# Tuning an antibody against an ASCH domain-containing protein

The surface this antibody covers on its target, an ASCH domain-containing protein, runs from a histidine-bearing loop, across strands and helices rich in aromatic residues, to a patch of arginines. The heavy chain lays its CDR-H3 loop across the middle, while the light chain covers the arginine side.

Target: MADLHLALKGEYFDAIKAGTKTEEYRLCTPYWMKRLASPFGLYDRIVLTRGYPHHDDADRRLVLPWQGYTIKQITHPHFGPDPVTVYAIGVRIDDMGHR

Starting antibody Fv: VH: EVQLVESGGGLVQPGGSLRLSCAASGFYFNLFTMNWVRQAPGKGLEWVGEINYKAKGYTTHYAESVKGRFTISRDDSKNSLYLQMNSLKTEDTAVYYCARDSPDFDFLPNPEDLKAPWGQGTTVTVSS VL: DIVMTQTPLSLSVTPGQPASISCKSSQSLLKTKTVDYLNWVLQKPGQSPQRLIYEADDRDSGVPDRFSGSGSGTDFTLKISRVEAEDVGVYYCMQERIPRTFGQGTKLEIK

Computed backbone of the complex, before any changes:
């Protein structure tokens, strides 16, 4: 019933669509704790958009089954040398052609 | 709610100095590159400069028109951006805006972090 | 410095009619095959600037879908499919390489 909607910058949207990016990170902030760790944060699907497209713009929208998340510590140049704790949301393109 | 509030504008004589401040709230200020943009009366927008965040070494870049006279700084503990303006000229008369970049990375602290908000501006008048 | 040239510099449009603004850069703004260092910014009368379009063709949150951006490399266009009274103001293109530069602005008025 519920979908999680995430707007992305084009570079990251394109990487997910191409299958080279398989996780979308979010910092463990009060907002994301509420959206992801709440009992009401159960989702059927995740809807990724490149910006905020018109609802009929299928090229800027990617709908995936909800794949859950994990909590991990990562390092990233944007945050300096110290690890940060993130929700790692699964955004694998389910390879229906696991062929 | 993301807010950017500029202050410190006023009337100053040519050759004088003025320091502008921008108070930030509602987002993780330390993760964003910040900009100053100005607009002379009746004119278009002109980028003044930027200051990067800590992981990029707080590096700064300036428009040629202000290089050597203006200095951008920030204090992440106070969520504040500053513009020190020295050797002011009449052509520096403008409304000065602070503006936040959208992030250049793939994860967002909050859903509104994809936006690039601007402050309300503070007016600097350089006149005899 | 990258020079941004907007045309026209002024538009007067009947409500409900389309409008189109061109922006040309003196150098390529390509970042990737599908991402350009190009934004569109609107300044309504008496207000601070607000971003409408980023990366040439991605609409910002809360921006009506009658606004669309297109183009790549050096040639960019902002279109408004049906101009409304609230759309009046000055539209700027802005490129994000360093130093950042704006076009001259296009003033949109209602006829």
């Amino acid at each position: 019933m519920a979908d999680l909607h995430l707007a992305l910058k084009g570079e990251y949207f394109d990487a997910i669509k191409a299958g080279t990016k398989t996780e979308e990170y979010r910092l463990c902030t009060p907002y994301w704790m509420k959206r992801l760790a709440s009992p009401f944060g159960l989702y059927d699907r995740i809807v990724l958009t490149r910006g905020y497209p018109h609802h009929d713009d299928a090229d800027r929208r990617l709908v995936l089954p909800w794949q859950g998340y994990t909590i991990k510590q990562i390092t990233h140049p944007h945050f300096g040398p110290d690890p940060v704790t993130v929700y790692a949301i699964g955004v694998r393109i389910d390879d229906m052609g696991h062929r | 709610e993301v807010q950017l509030v500029e202050s410190g504008g006023g009337l100053v004589q040519p050759g004088g100095s003025l320091r502008l401040s921008c108070a930030a709230s509602g987002f993780y200020f330390n993760l964003f590159t910040m900009n100053w943009v100005r607009q002379a009366p009746g004119k278009g927008l002109e980028w003044v400069g930027e200051i990067n965040y800590k992981a990029k070494g707080y590096t700064t870049h300036y428009a040629e028109s202000v290089k050597g006279r203006f200095t951008i700084s920030r204090d992440d503990s106070k969520n504040s951006l500053y513009l020190q303006m020295n050797s002011l000229k009449t052509e520096d008369t403008a409304v000065y805006y602070c503006a936040r970049d959208s992030p250049d990375f793939d994860f967002l602290p909050n859903p509104e972090d994809l936006k690039a908000p601007w402050g309300q501006g503070t007016t600097v008048t350089v006149s005899s | 410095d990258i020079v941004m040239t907007q045309t026209p510099l002024s538009l007067s449009v009947t409500p409900g009619q389309p409008a189109s603004i061109s922006c040309k850069s003196s150098q390529s703004l390509l970042k990737t095959k599908t991402v350009d260092y190009l934004n569109w910014v609107l300044q309504k009368p008496g207000q601070s600037p607000q971003r409408l379009i980023y990366e040439a063709d991605d609409r910002d949150s809360g921006v009506p879908d009658r606004f669309s951006g297109s183009g790549s490399g050096t040639d960019f266009t902002l279109k408004i499919s049906r101009v409304e009274a609230e759309d009046v103001g000055v539209y700027y293109c802005m490129q994000e390489r360093i130093p950042r530069t704006f076009g001259q602005g296009t003033k949109l008025e209602i006829k």

Every structure here is computed, and every effect on binding is a judgment drawn from a modelled interface rather than a measurement. Numbering is sequential along each chain and follows no antibody scheme. Each mutant is made from the best design so far.

## Mutant 1

Heavy-chain L108->Y/P111->D yields a binder predicted to grip the target about as firmly as the starting design, which stays in place. In CDR-H3, the tyrosine adds a hydrogen bond to the backbone of target K9. Where proline simply rests against target Y31, aspartate hydrogen-bonds to it, touches W32 and forms a salt bridge with R35. These extra contacts bring no net gain.

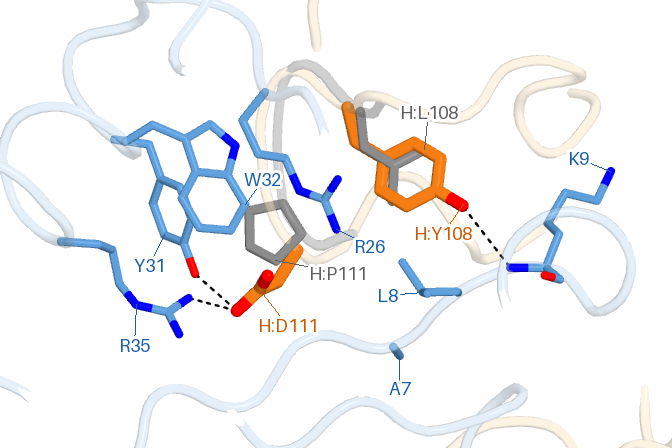
Heavy-chain L108->Y/P111->D, with old side chains in gray, new ones in orange, and target residues including K9, Y31 and R35 in blue. Here and below, any dashes link polar atoms that lie close in one sampled model; only those that persist from model to model count as bonds in the text.

## Mutant 2

The predicted effect of heavy-chain D104->I/D106->R with light-chain S61->F is to weaken binding greatly. Beforehand, both CDR-H3 aspartates contact target Y12, heavy-chain D106 pairs with target K21, and the CDR-L2 serine meets target Y52. Arginine may repel K21, but the mutant cannot be placed reliably, and no single change can be blamed.

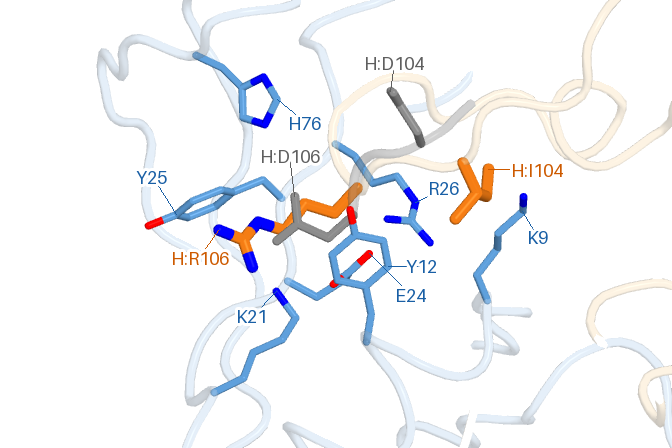
Heavy-chain D104->I/D106->R near target K9, Y12, K21 and E24.

## Mutant 3

For heavy-chain L31->M/P111->S, computed affinity is similar to that of the starting design, so neither change is kept. Methionine in CDR-H1 stays against target F79 and trades side-chain contact with H78 for L27. In CDR-H3, serine hydrogen-bonds to target Y31, while heavy-chain N110 takes over the proline's contact with that ring. These look like even exchanges.

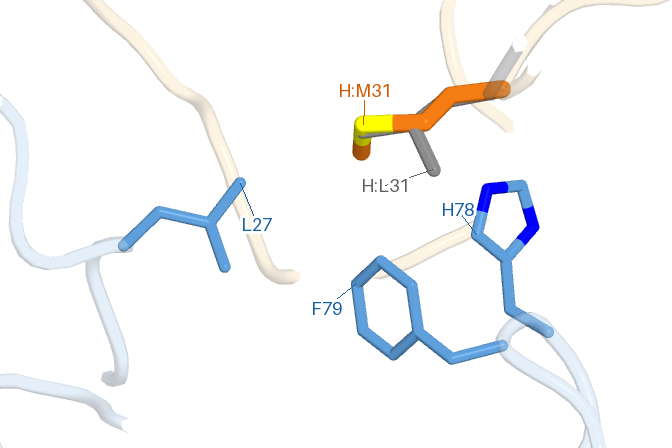
Heavy-chain L31->M beside target L27, H78 and F79.

## Mutant 4

Heavy-chain P103->A/N110->T/P111->D gives a binder expected to hold the target more firmly than the starting design. All three CDR-H3 changes carry forward. Alanine preserves a backbone hydrogen bond to target K9, threonine settles against Y31 where asparagine only grazes it, and aspartate again engages Y31, W32 and R35.

Nearby, heavy-chain S102 gains a hydrogen bond to target K9 and heavy-chain F107 reaches target R26 and V86, although heavy-chain L114 leaves target Y52. This mutant alone cannot divide the credit.

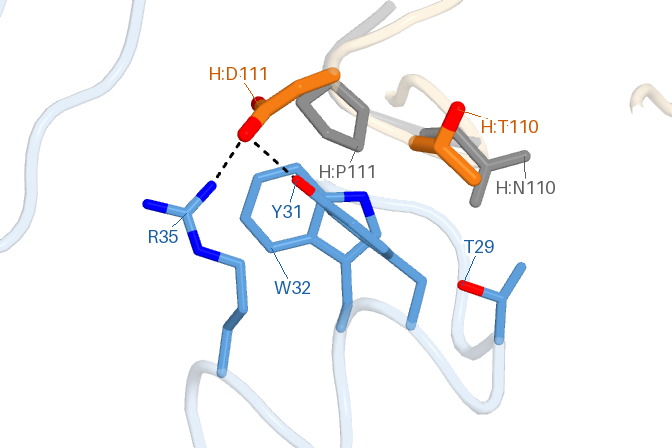
Heavy-chain N110->T/P111->D with target T29, Y31, W32 and R35.

## Mutant 5

What the reversal heavy-chain D111->P does to modelled binding is weaken it. Proline still lies against target Y31 but gives up the hydrogen bond, the W32 contact and the R35 salt bridge. This isolates the aspartate as a contributor, probably because its carboxylate suits both the tyrosine and the positive charge on this helix. The aspartate stays.

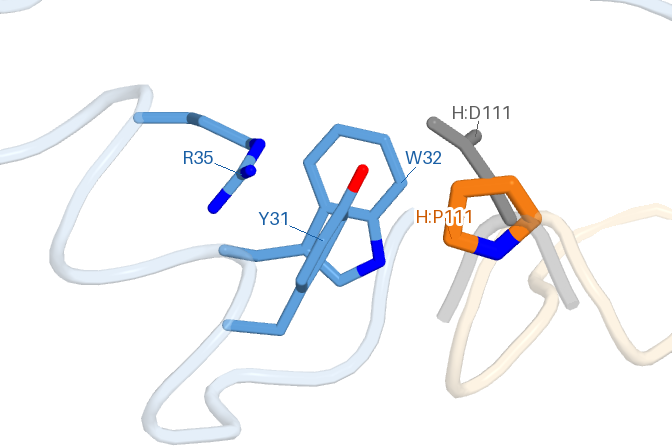
Heavy-chain D111->P facing target Y31, W32 and R35.

## Mutant 6

With light-chain D58->K, predicted affinity is far lower than for the best design so far. The CDR-L2 aspartate forms salt bridges with target R50 and R60, so lysine would bring a positive charge to an already positive patch. Repulsion is a plausible cause, though there is no dependable model of the mutant complex to confirm it.

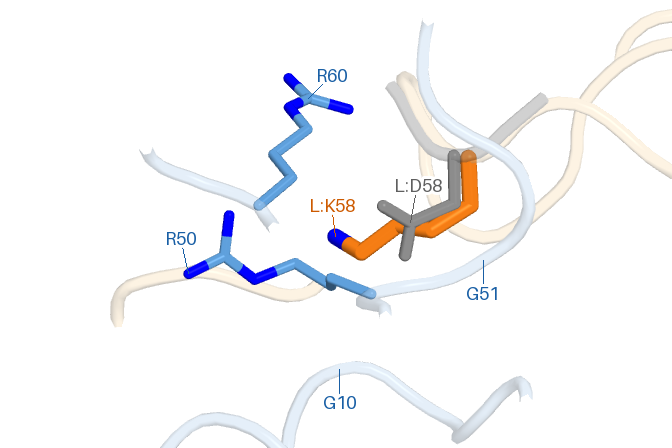
Light-chain D58->K near target R50 and R60.

## Mutant 7

Heavy-chain T110->V with light-chain S61->Y produces a binder predicted to grip less firmly than the best design so far. Valine touches target Y31 as threonine does, and tyrosine touches target Y52 as serine does. One site loses a hydroxyl and the other gains bulk, but the contacts do not explain the decline.

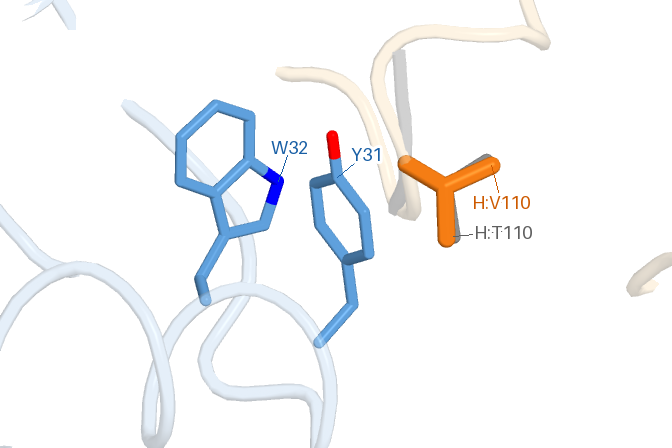
Heavy-chain T110->V beside target Y31 and W32.

## Mutant 8

The computed effect of heavy-chain D106->I/L108->F/T110->P is to weaken binding sharply. The original CDR-H3 residues supply the salt bridge to target K21, backbone hydrogen bonds to R26, L27 and W32, and contact with Y31. Lost charge, added bulk or proline's rigid backbone could each disturb this stretch, but the mutant's position is too uncertain to say which.

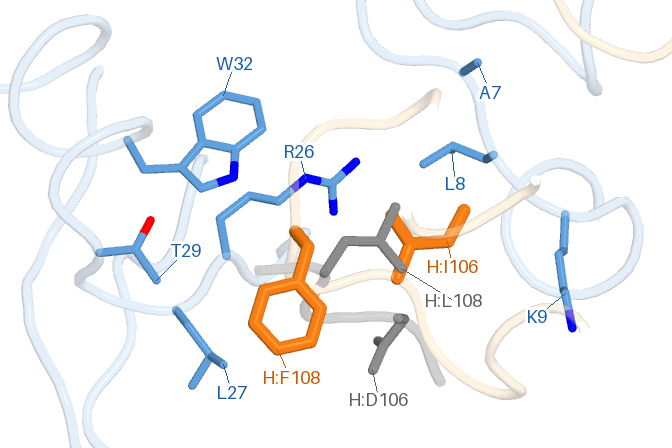
Heavy-chain D106->I/L108->F near target K9, R26, L27 and W32.

## Mutant 9

For heavy-chain L108->Q/D111->Y with light-chain S61->K, expected affinity falls below that of the best design so far. Glutamine bonds to the backbone of target A7, and tyrosine reaches target H5 but forfeits the R35 salt bridge. Lysine stays against target Y52, while light-chain R59 loses its backbone pairing with that residue. Losing the aspartate probably hurts, as in mutant 5, though the other changes may contribute.

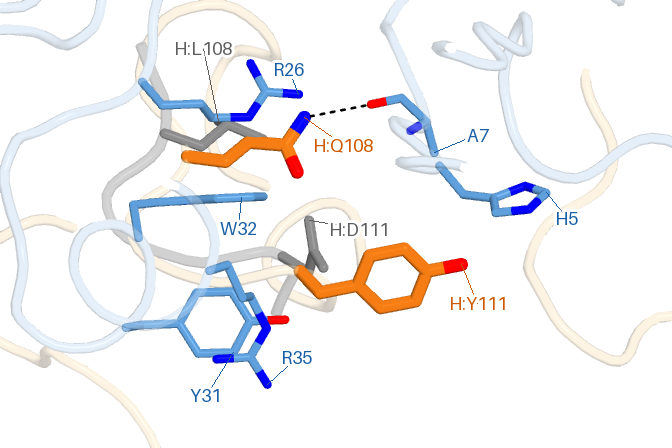
Heavy-chain L108->Q/D111->Y with target H5, A7, Y31 and R35.

## Mutant 10

Light-chain D58->S/I98->T yields a binder modelled to grip more firmly than the best design so far, and both changes carry forward. Serine gives up the salt bridges to target R50 and R60 and only skims them. Position 98, in CDR-L3, has no consistent target contact before or after.

The contacts do not explain the gain or show which change delivers it. Read alongside mutant 6, they suggest that position 58 can do without a negative charge yet tolerates a positive one poorly.

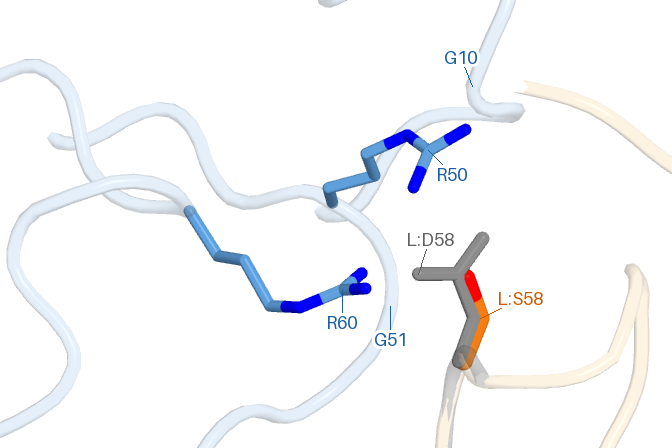
Light-chain D58->S beside target R50, G51 and R60.

## Mutant 11

What heavy-chain D104->Q/F107->H with light-chain E55->S does to predicted binding is weaken it severely. The CDR-H3 phenylalanine nestles among target Y25, R26, I74, H76, F79 and V86. The aspartate makes only glancing contact, and the CDR-L2 glutamate bonds to the backbone of target G10. Polar histidine may suit the phenylalanine's largely hydrophobic pocket badly, but three changes and no trustworthy structure leave that unproven.

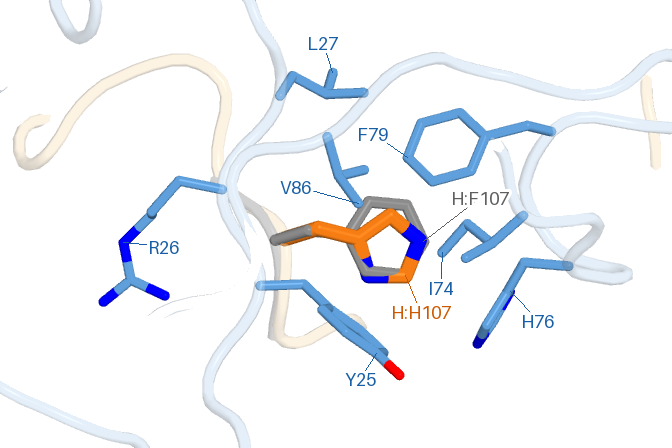
Heavy-chain F107->H among target Y25, I74, H76, F79 and V86.

## Mutant 12

With heavy-chain D106->Y and light-chain D60->S, computed affinity is far below that of the best design so far. Tyrosine lies against target Y12 and Y25 but loses the K21 salt bridge and the backbone hydrogen bond to R26. The CDR-L2 position hardly reaches target Y52 either way, making the heavy-chain change the likelier cause.

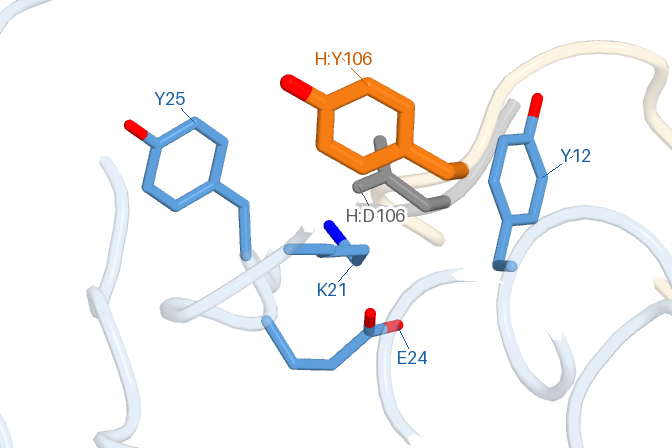
Heavy-chain D106->Y with target Y12, K21, E24 and Y25.

## Mutant 13

Heavy-chain L108->Y alone gives a binder predicted to hold less firmly than the best design so far. Tyrosine again bonds to the backbone of target K9, but leucine's backbone pairing with target L27 disappears, and light-chain Y54 loses contact with target K9. The larger ring may shift the loop. In hindsight, it may have masked the aspartate's benefit in mutant 1.

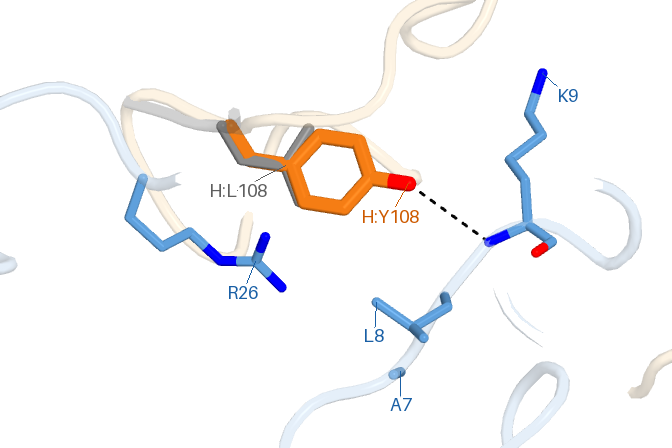
Heavy-chain L108->Y beside target A7, L8, K9 and R26.

## Mutant 14

The modelled effect of heavy-chain A55->W is to strengthen binding, and the change carries forward. Alanine in CDR-H2 reaches only target H78, whereas tryptophan spreads along H78, F79, G80 and P81. Its broad ring probably helps by burying more of this loop. Heavy-chain F105 also gains contact with target F79, and light-chain D57 adds a backbone hydrogen bond to target R60.

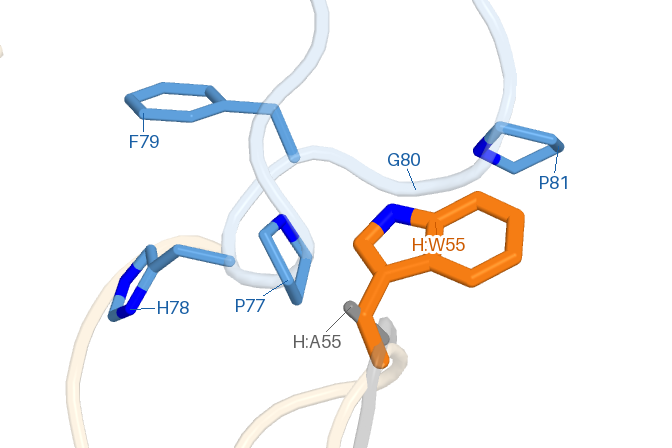
Heavy-chain A55->W along the target loop from P77 to P81.

## Mutant 15

For heavy-chain D106->W, predicted affinity is lower than for the best design so far. Tryptophan touches target Y12, Y25 and H76 but sacrifices the K21 salt bridge and the backbone bond to R26. As with tyrosine, aromatic contact seems a poor substitute for these polar links, even though the aspartate sits near the like charge of target E24.

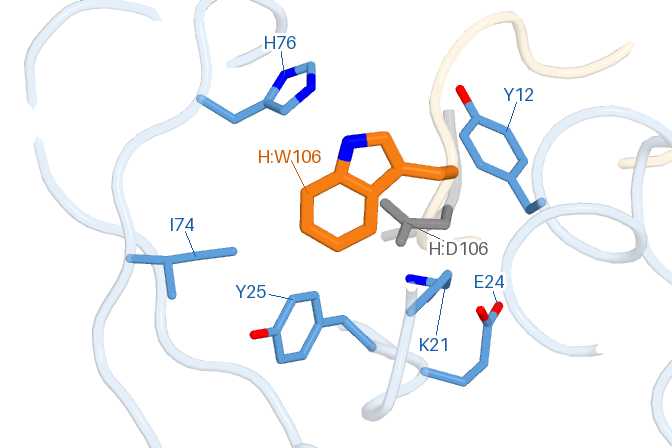
Heavy-chain D106->W near target Y12, K21, Y25 and H76.

## Mutant 16

Light-chain E55->Q produces a binder expected to grip less firmly than the best design so far. Glutamine keeps the bond to the backbone of target G10 and adds one to E11, while light-chain D57 loses its backbone bond to target R60. The negative charge may matter near target K9, its salt-bridge partner in the starting design, but the current contacts do not settle this.

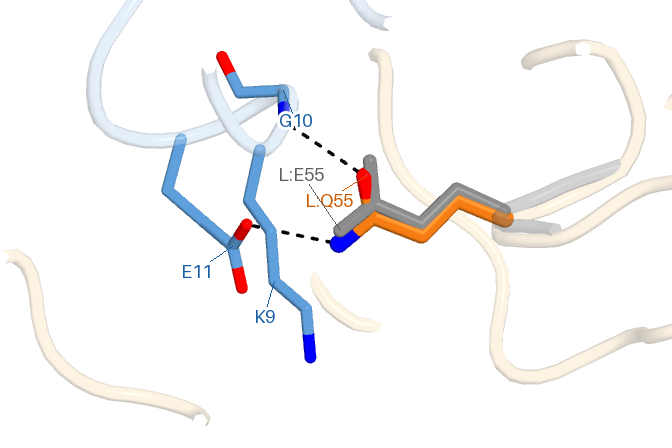
Light-chain E55->Q beside target K9, G10 and E11.

## Mutant 17

What heavy-chain W55->A/L108->G does to computed binding is weaken it. Alanine retreats to target H78 alone, undoing the coverage gained in mutant 14. Glycine keeps the backbone bonds to target L27 and W32 but has no side chain to lay against R26. Both losses may count, although the glycine's share is not isolated.

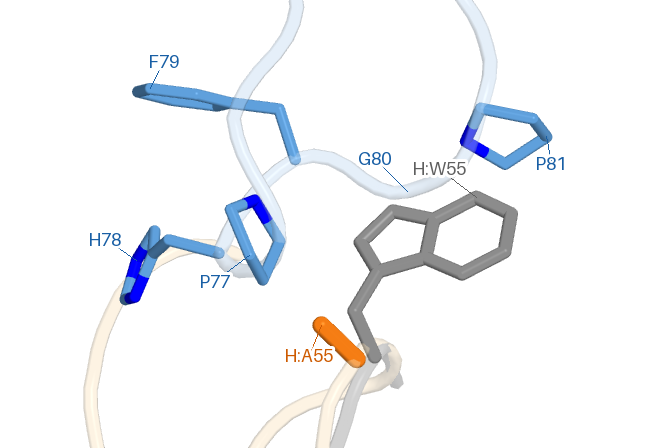
Heavy-chain W55->A with target H78, F79, G80 and P81.

## Mutant 18

With heavy-chain D104->N and light-chain V35->R, modelled affinity is lower than for the best design so far. Asparagine loses the backbone hydrogen bond to target Y12. In CDR-L1, arginine retains valine's contact with target G10, bonds to its backbone and pairs with D14, but also approaches the positive R50. That repulsion or the lost Y12 bond may outweigh the additions.

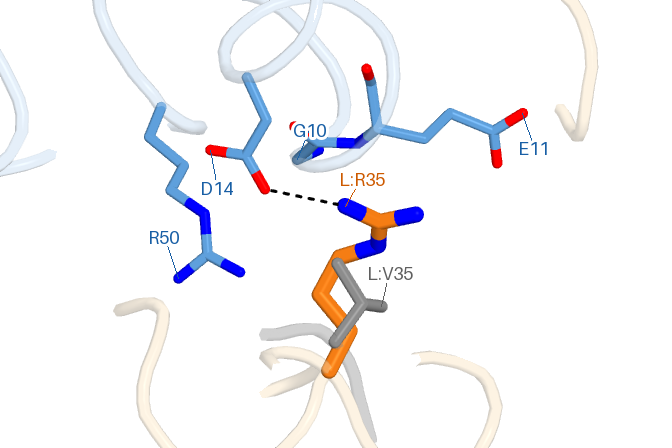
Light-chain V35->R among target G10, E11, D14 and R50.

## The resulting design

The overall best is mutant 14, carrying heavy-chain A55->W/P103->A/N110->T/P111->D and light-chain D58->S/I98->T. Its predicted binding is far better than that of the starting design, with moderate confidence in the modelled interface.

Final antibody Fv: VH: EVQLVESGGGLVQPGGSLRLSCAASGFYFNLFTMNWVRQAPGKGLEWVGEINYKWKGYTTHYAESVKGRFTISRDDSKNSLYLQMNSLKTEDTAVYYCARDSADFDFLPTDEDLKAPWGQGTTVTVSS VL: DIVMTQTPLSLSVTPGQPASISCKSSQSLLKTKTVDYLNWVLQKPGQSPQRLIYEADSRDSGVPDRFSGSGSGTDFTLKISRVEAEDVGVYYCMQERTPRTFGQGTKLEIK

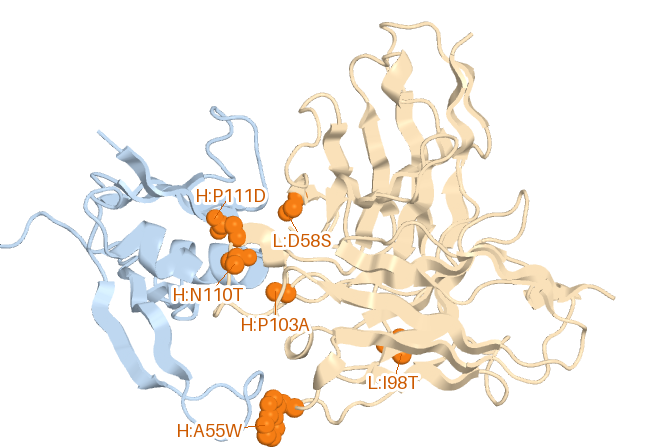
The whole final complex, with the target in pale blue, the binder in pale orange and side chains that differ from the start as orange spheres.

## What this target wants

The predictions favor an interface built around heavy-chain CDR-H3, with aspartates at 106 and 111 facing target K21 and R35. Between them, the favored design keeps phenylalanine at 107 in the hydrophobic pocket and leucine at 108, whose backbone pairs with target L27. Tryptophan at heavy-chain 55 extends the interface over the target's H78 loop. Heavy-chain A103 and T110 belong to a favorable combination, though their separate value is unknown.

On the light chain, the predictions prefer glutamate to glutamine at 55 and accept a small, neutral serine at 58, tested only alongside threonine at 98.

They argue against lysine beside target R50 and R60, against replacing the aspartate at heavy-chain 106 or 111, and against tyrosine at heavy-chain 108. Added bulk is favored where it covers more of the target while leaving the salt bridges and backbone hydrogen bonds of CDR-H3 intact.